A nanobody against a Dabb family protein

The surface our nanobody covers has two parts: a patch of helices and loops, and a run of beta strand beside it. Both offer hydrophobic side chains, interspersed with polar groups. They belong to our target, a bacterial Dabb family protein.

The target's sequence is: MFTHVVLFWLKPGTPESARLALESDCTNLLGQIPGLKLISVGRPAMTPRDVVDNSYDIGLCTAFESSEGHDVYQKHPLHLDFISRNKAHWDRVRVVDFK

The nanobody starts as: EVQLLESGGGLVQPGGSLRLSCAASGFTFSDVFMSWVRQAPGKGPEWVSGIHADGSPTYYADSVQGRFTISRDNSKNTLYLQMNSLRAEDTAVYYCARKERYRDGGSTIVTGEPSRGQGTLVTVSS

A model of the two together, with the target as the first chain:
């Protein structure tokens, strides 16, 4: 299994409507891409431990059978539209991939 | 229970046109992103096109861009694929497909296993 985790930090002043749209686009666009085993999107859970990084705005977790599934996902028209619709709001993006 | 029934396939000459239909039942069709997937003989499934629940935007694989048009009629629970300028490489069984979508408070989990029907055969042959 190939796991792809993305943390988004949004630009100061980004409205709640844009945050909701980012979350909705994860499920309604990215979630429709073939080969995904799961997708989860949410906001920091605010777990009360010092090692927890709560500084991001939106977290996205996807999983694939293999790295080939992730490669298809990255090039998919739905993924390209997701980026096009949302990237103007991103201040920082951090990616963690593991298997 | 979810049911998807594809129709409209057949034998057509290169350059011809067909319109596929998919009748859906057992779920709220108007809430669901829908796709067309095809499988040519001896090949794995290929995603062809997708459409948002309210009818736009629409999405296409590069191999069909400009030739195929996906549409839906939510009042009839029906998904369509207009296929123009057909080529031999478009020969396949065509399926409509959906993924289940789960929403919960601020987190949504989508299962990775799409439902699809039995398919409709499109043969493009001179």
């Amino acid at each position: 299994m190939f796991t792809h985790v993305v943390l988004f930090w949004l630009k100061p002043g980004t409205p709640e409507s844009a945050r909701l749209a980012l979350e909705s686009d994860c499920t309604n666009l990215l979630g429709q891409i073939p080969g995904l085993k799961l997708i989860s999107v949410g906001r920091p859970a605010m777990t009360p431990r010092d090692v927890v990084d709560n500084s991001y705005d939106i977290g996205l977790c996807t999983a694939f059978e293999s790295s080939e599934g992730h490669d298809v996902y990255q090039k998919h028209p739905l993924h390209l539209d997701f980026i096009s619709r949302n990237k103007a709001h991103w201040d920082r993006v951090r990616v963690v991939d593991f298997k | 229970e979810v049911q998807l029934l594809e129709s409209g396939g057949g034998l057509v000459q290169p350059g011809g046109s067909l319109r596929l239909s998919c009748a859906a039942s057992g779920f709220t069709f108007s809430d669901v992103f829908m796709s067309w997937v095809r499988q040519a003989p001896g090949k794995g499934p290929e995603w062809v096109s997708g459409i948002h629940a309210d009818g736009s935007p629409t999405y296409y694989a590069d191999s069909v861009q400009g030739r195929f048009t996906i549409s839906r009629d939510n009042s009839k629970n029906t998904l369509y694929l207009q296929m123009n300028s057909l080529r031999a490489e478009d020969t396949a069984v065509y399926y409509c497909a959906r993924k289940e979508r789960y929403r919960d408070g601020g987190s949504t989990i989508v299962t990775g296993e799409p439902s699809r029907g039995q398919g409709t055969l499109v043969t493009v042959s001179s």

The structures and binding effects here are model predictions, and none should be taken as an experimental finding. Numbering is sequential along each chain and follows no antibody scheme. We compare each mutant with the baseline, meaning the best design so far.

We begin by swapping the binder's tyrosine 59 to serine and glycine 106 to glutamine. Tyr59, in CDR2, lies against the target's Leu29, Leu78 and Asp81 and hydrogen-bonds to that aspartate, while Gly106, in CDR3, has no lasting contact. The predicted effect is a much looser hold. The mutant cannot be reliably placed on the target, so we have no new contacts to inspect, but serine is probably too short to stand in for the ring.

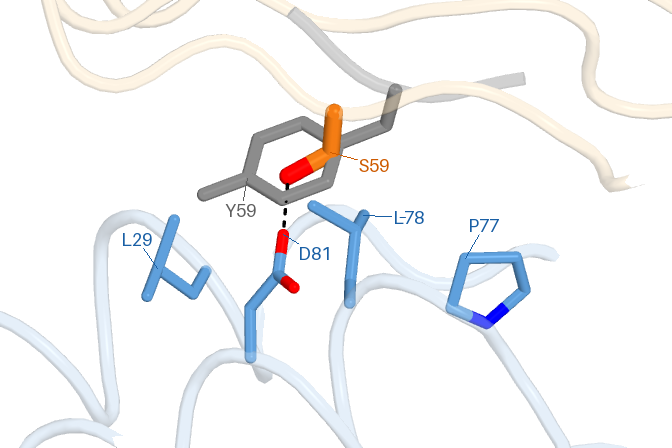
Tyrosine 59 to serine, with the old side chain gray, the new one orange, and the target's Leu29, Pro77, Leu78 and Asp81 blue. The close-ups each come from a single predicted structure, whose polar contacts are dashed; the description keeps to bonds found in a majority of the models.

Now take tyrosine 59 to asparagine, with serine 107 to isoleucine. Tyr59 has the same partners, and Ser107, in CDR3, hydrogen-bonds to the backbone of the target's Val41. This mutant's predicted affinity is far lower than the baseline's, and no dependable binding arrangement emerges. Asparagine lacks an aromatic face and isoleucine lacks a hydroxyl, so either swap could be responsible.

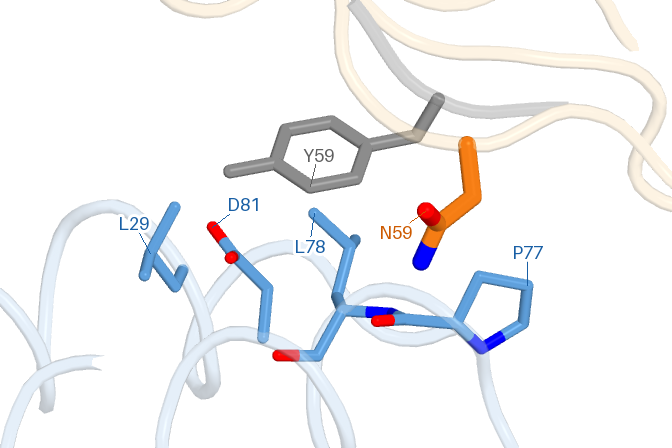
Tyrosine 59 to asparagine, laid onto the earlier design's pose, beside the target's Leu29, Pro77, Leu78 and Asp81.

Within CDR3, we swap lysine 99 to glutamine and arginine 101 to serine. Lys99 rests on the target's Gln32 and hydrogen-bonds to the backbone of its Ile33, while Arg101 only grazes its Asn28. Together these swaps severely compromise the computed affinity, leaving the binder's position uncertain. Lysine's charged tip suits a backbone carbonyl, and the shorter, neutral glutamine may be a poor substitute.

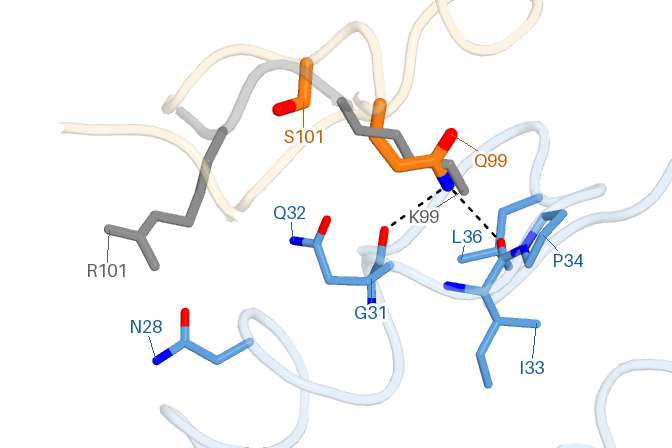
Lysine 99 to glutamine and arginine 101 to serine, near the target's Asn28, Gly31, Gln32 and Ile33.

Next come arginine 101 to glutamine and threonine 111 to phenylalanine, both in CDR3. Arg101 brushes the target's Asn28, and Thr111 its Lys37. Against the baseline, this mutant wins on predicted affinity, and we carry both swaps forward.

Gln101 keeps no regular contact, but Phe111 settles against the target's Gly31, Leu36, Lys37, Leu38 and Ile39, and forms a main-chain hydrogen bond with Lys37. The binder's Ser107 also gains a hydrogen bond to the target's Ser40, and its Ile109 meets the target's Ile39. The large ring plausibly buries hydrophobic surface and steadies CDR3 along the strand, although we cannot separate its share from that of Gln101.

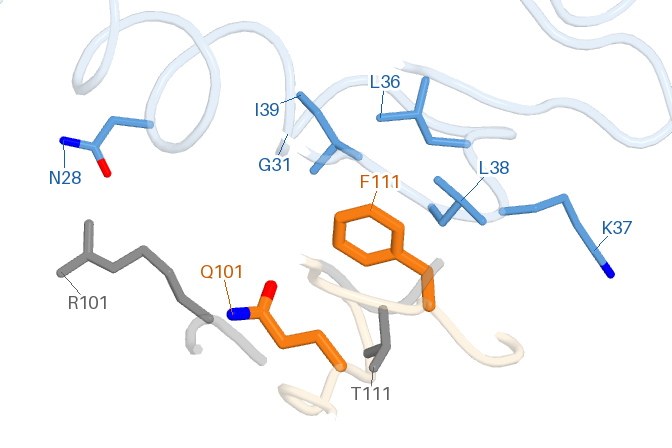
Threonine 111 to phenylalanine and arginine 101 to glutamine, with the target's Asn28, Gly31 and Leu36 through Ile39.

On this baseline, we swap phenylalanine 33 to isoleucine and tyrosine 59 to methionine. Phe33, in CDR1, touches the target's Gln32 and Leu78. Tyr59 now lies on the target's Pro77, Leu78 and Asp81, keeping its hydrogen bond. The modelled complex is likely much looser than the baseline's, and its geometry is unresolved. Both replacements are hydrophobic, which suggests that this patch also asks for ring shape, a hydroxyl, or both.

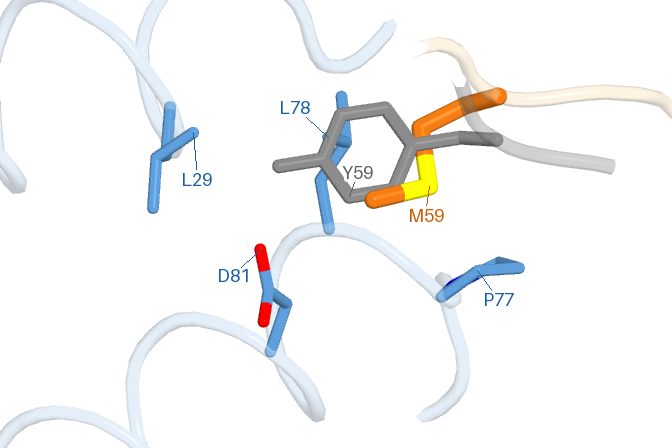
Tyrosine 59 to methionine, beside the target's Leu29, Pro77, Leu78 and Asp81.

Consider tyrosine 59 to lysine, with valine 110 to tryptophan. Tyr59 bonds to the target's Asp81, and Val110, in CDR3, skims its Lys37 and Leu38. The expected effect on the binder's hold is a large loosening, with no trustworthy placement. Lysine could in principle pair with the aspartate, but charge may not make up for the ring, and the bulky tryptophan may add trouble of its own.

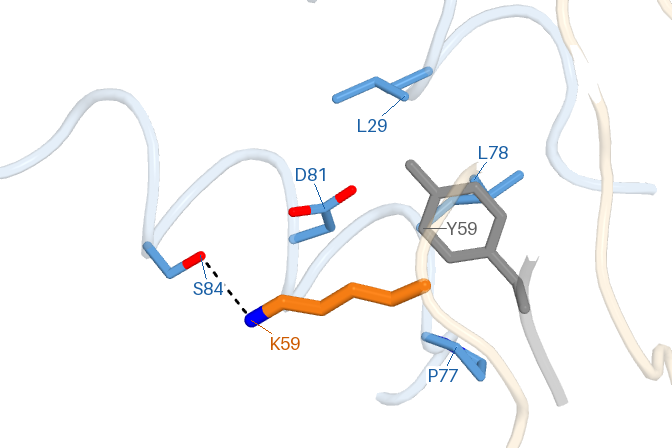
Tyrosine 59 to lysine, among the target's Leu29, Pro77, Leu78, Asp81 and Ser84.

Another mutant combines valine 32 to histidine with serine 107 to glutamine. The binder's Val32, in CDR1, has no consistent partner, while Ser107 hydrogen-bonds to the target's Ser40. Affinity appears higher than the baseline's in the prediction, so both swaps stay.

His32 finds no partner either, and Gln107 only skirts the target's Ile39 through Gly42. Elsewhere, the binder's Lys99 gains contact with the target's Gly31. CDR3 may sit a little differently, but these contacts do not really explain the gain.

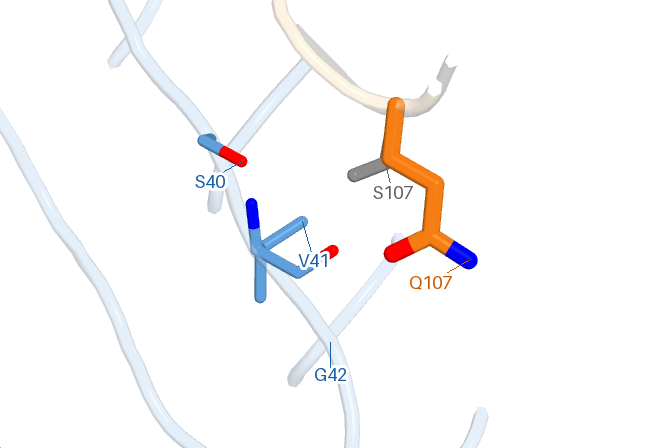
Serine 107 to glutamine, alongside the target's Ser40, Val41 and Gly42.

We turn to lysine 99 to methionine and isoleucine 109 to leucine. Lys99 now hydrogen-bonds to the target's backbone at Gly31 and Ile33, and leans on Gly31 and Gln32. Ile109, in CDR3, touches the target's Thr27 and Ile39 and pairs with the backbone of the latter. Introduced into the binder, these swaps sharply reduce predicted affinity.

Leu109 preserves the isoleucine's contacts, and the binder's Gln107 picks up the target's Val41. Met99, however, merely rests on the target's Pro34. Its side chain cannot donate hydrogen bonds, so losing those is the likelier cause.

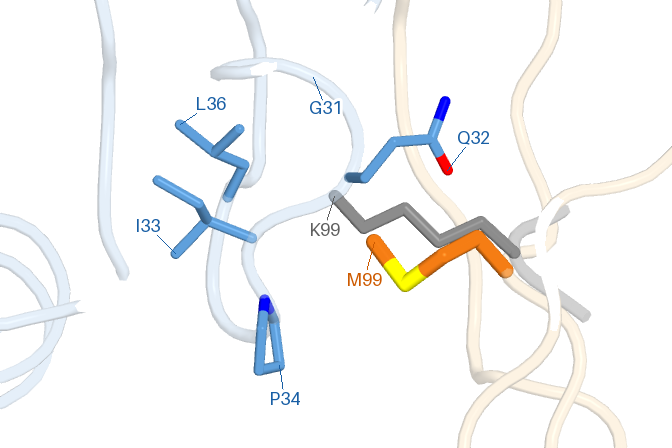
Lysine 99 to methionine, with the target's Gly31 through Pro34 and Leu36.

Now we swap tyrosine 59 to histidine and isoleucine 109 to tyrosine. The old residues cover the target's Pro77, Leu78 and Asp81, and its Thr27 and Ile39, respectively. Against the baseline, this mutant loses heavily on computed affinity and has no well-defined position on the target. Histidine's smaller ring may not reach as tyrosine does, or Tyr109 may be too large for its place.

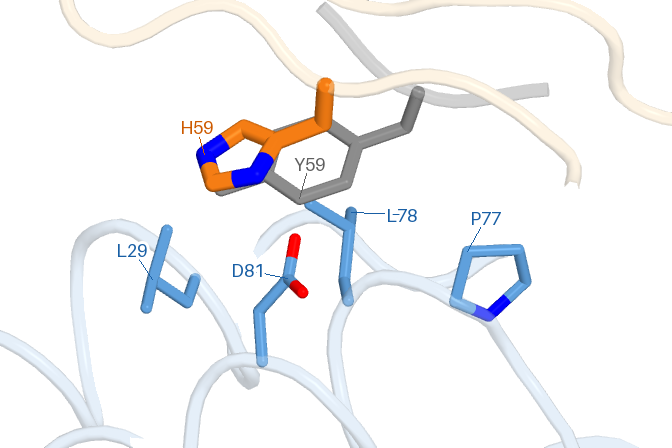
Tyrosine 59 to histidine, beside the target's Leu29, Pro77, Leu78 and Asp81.

In CDR2, we swap histidine 52 to serine and proline 57 to arginine. His52 lightly touches the target's Asn28 and Leu29, and Pro57 has no persistent contact. The modelled complex is likely tighter than the baseline's, and this mutant takes over.

Ser52 makes no stable contact, and Arg57 sits near the target's Arg85, where like charges would ordinarily repel. The binder's Thr108 also loses touch with the target's Ser40. The contacts leave this improvement unexplained.

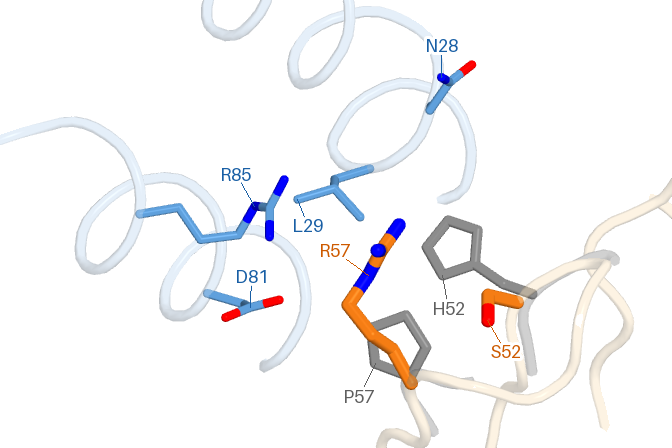
Proline 57 to arginine and histidine 52 to serine, with the target's Asn28, Leu29, Asp81 and Arg85.

Next we pair lysine 99 to isoleucine with isoleucine 109 to phenylalanine. Lys99 bonds to the target's backbone at Gly31 and Ile33, and Ile109 lies on its Thr27 and Ile39. The predicted effect is a far weaker grip.

Ile99 touches the target's Gly31 and Gln32 without hydrogen bonds. Phe109 meets the target's Ser40 in place of the former partners, and its backbone pairing is gone. The binder's Phe111 loses the target's Gly31 and Leu36, and Thr108 loses the target's Leu38. Together, the swaps seem to unseat much of CDR3.

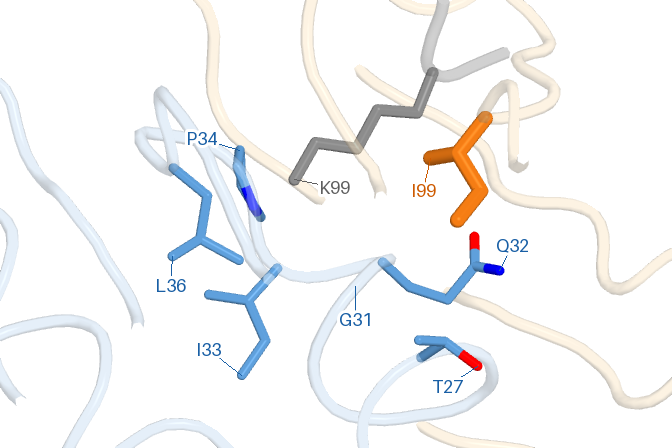
Lysine 99 to isoleucine, near the target's Thr27, Gly31 through Pro34, and Leu36.

Take phenylalanine 33 to leucine and isoleucine 109 to valine. Phe33 spans the target's Gln32 and Leu78, as Ile109 spans its Thr27 and Ile39. This mutant's computed affinity looks far lower than the baseline's.

On the target, Leu33 reaches only Gln32, and Val109 only Ile39, with the backbone bond intact. The binder's Thr108 regains the target's Ser40. Each smaller side chain gives up one end of a bridge, and either loss could matter.

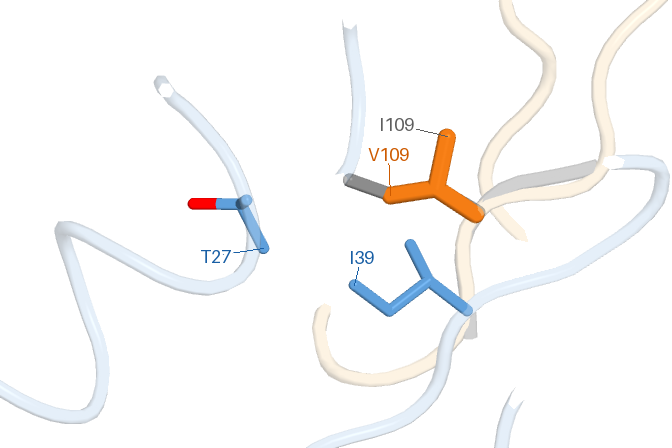
Isoleucine 109 to valine, with the target's Thr27 and Ile39.

Now come glutamine 107 to leucine and phenylalanine 111 to isoleucine. Gln107 grazes the target's strand, while Phe111 covers its Gly31 and Leu36 through Ile39. In the binder, these swaps compromise predicted affinity.

Leu107 finds the target's Glu23, but Ile111 keeps only the target's Ile39 and loses its backbone bond. Although the binder's Thr108 gains a contact, its Trp47, Lys99 and Ile109 all shed interactions. Isoleucine probably cannot cover the surface that the ring does.

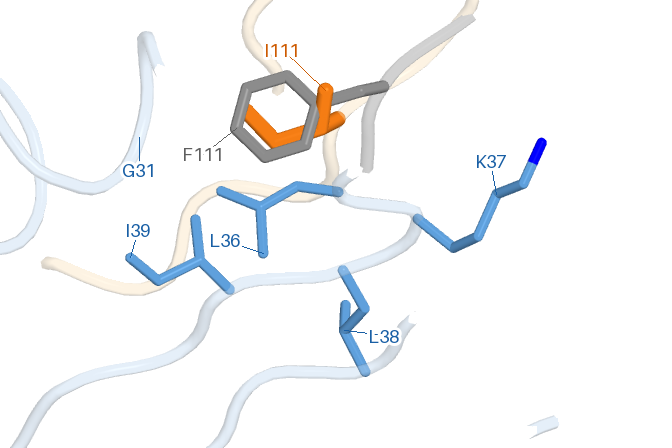
Phenylalanine 111 to isoleucine, against the target's Gly31 and Leu36 through Ile39.

We also swap valine 110 to leucine and phenylalanine 111 to valine. Val110 skims the target's Lys37 and Leu38, part of the patch Phe111 covers. Against the baseline, this mutant loses on expected affinity.

Leu110 now rests on the target's Leu38, and Val111 retains the target's Leu36 and Lys37, including the backbone bond. The binder's Gln101 replaces Lys99 in bonding to the target's Gly31. Since the pairing at position 111 survives, reduced side-chain coverage is a plausible cause.

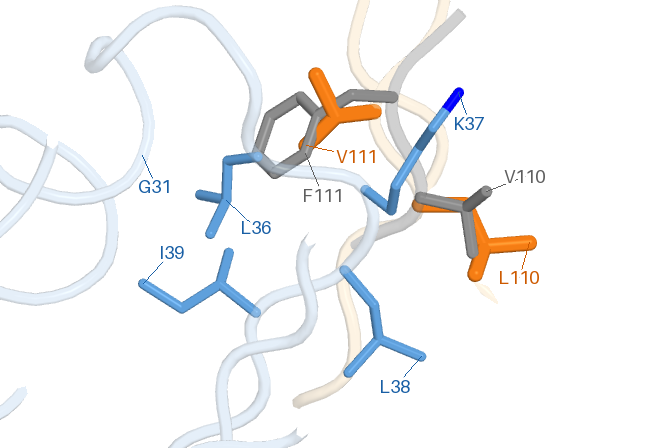
Phenylalanine 111 to valine and valine 110 to leucine, with the target's Gly31 and Leu36 through Ile39.

Consider glutamine 107 to serine and phenylalanine 111 to arginine, replacing a glancing contact and a broad one along the target's strand. The predicted complex is likely far looser than the baseline's.

Ser107 hardly reaches the target's Ser40 through Gly42, and Arg111 just brushes its Lys37 and Leu38. Other contacts rearrange, with the target's Thr27 passing from the binder's Ile109 to Thr108 and Val110. A positive charge probably fits poorly on a hydrophobic patch bordered by lysine.

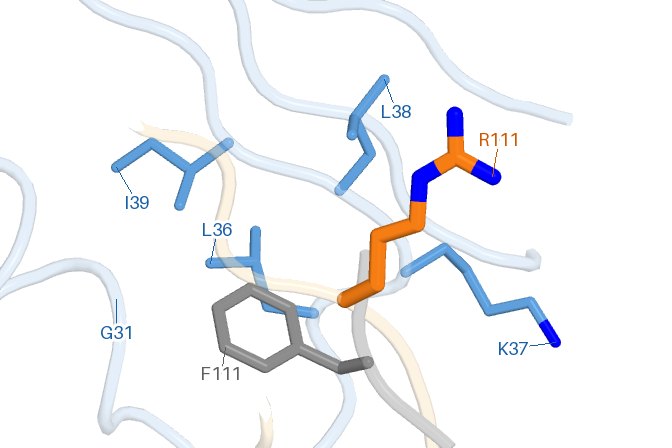
Phenylalanine 111 to arginine, beside the target's Gly31 and Leu36 through Ile39.

Then we swap phenylalanine 33 to glutamate and phenylalanine 111 to tyrosine. The first ring lies on the target's Gln32 and Leu78, the second on its Gly31 and Leu36 through Ile39. The modelled effect is a much looser hold, with no credible placement. Burying glutamate against leucine could be costly, as could burying tyrosine's hydroxyl, so we cannot judge Tyr111 alone.

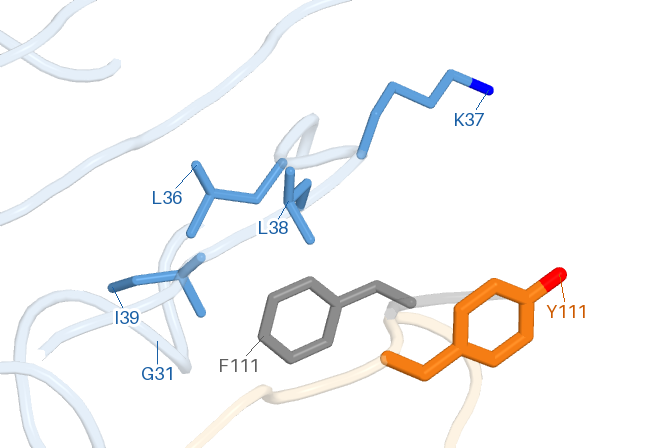
Phenylalanine 111 to tyrosine, with the target's Gly31 and Leu36 through Ile39.

The best design overall carries valine 32 to histidine, histidine 52 to serine, proline 57 to arginine, arginine 101 to glutamine, serine 107 to glutamine and threonine 111 to phenylalanine. Its predicted binding is far better than the start's, and its interface is modelled with confidence.

Its sequence is: EVQLLESGGGLVQPGGSLRLSCAASGFTFSDHFMSWVRQAPGKGPEWVSGISADGSRTYYADSVQGRFTISRDNSKNTLYLQMNSLRAEDTAVYYCARKEQYRDGGQTIVFGEPSRGQGTLVTVSS

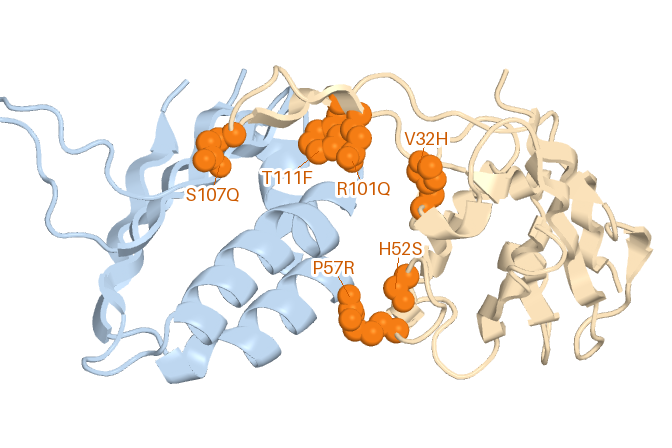
The whole final complex, with the target pale blue, the binder pale orange, and side chains that differ from the start as orange spheres.

So what does this target want from a binder? Because the swaps come in pairs, our reading of each position is an inference. Over the helices and loops, the predictions favor aromatic binder residues: Phe33 bridging the target's Gln32 and Leu78, and Tyr59 combining a ring with a hydrogen bond to its Asp81. The framework's Trp47, never varied, lies on the target's Pro34, His76 and Pro77.

In CDR3, they favor Lys99 as a long hydrogen-bond donor to the target's backbone, Ile109 fitted against its Thr27 and Ile39, and Phe111 spread across the patch around its Leu36, with the latter two binder residues pairing backbone to backbone with the strand. They favor avoiding designs that strip the rings from positions 33 or 59, replace the lysine at 99, resize the isoleucine at 109, or put a smaller or positively charged side chain at 111.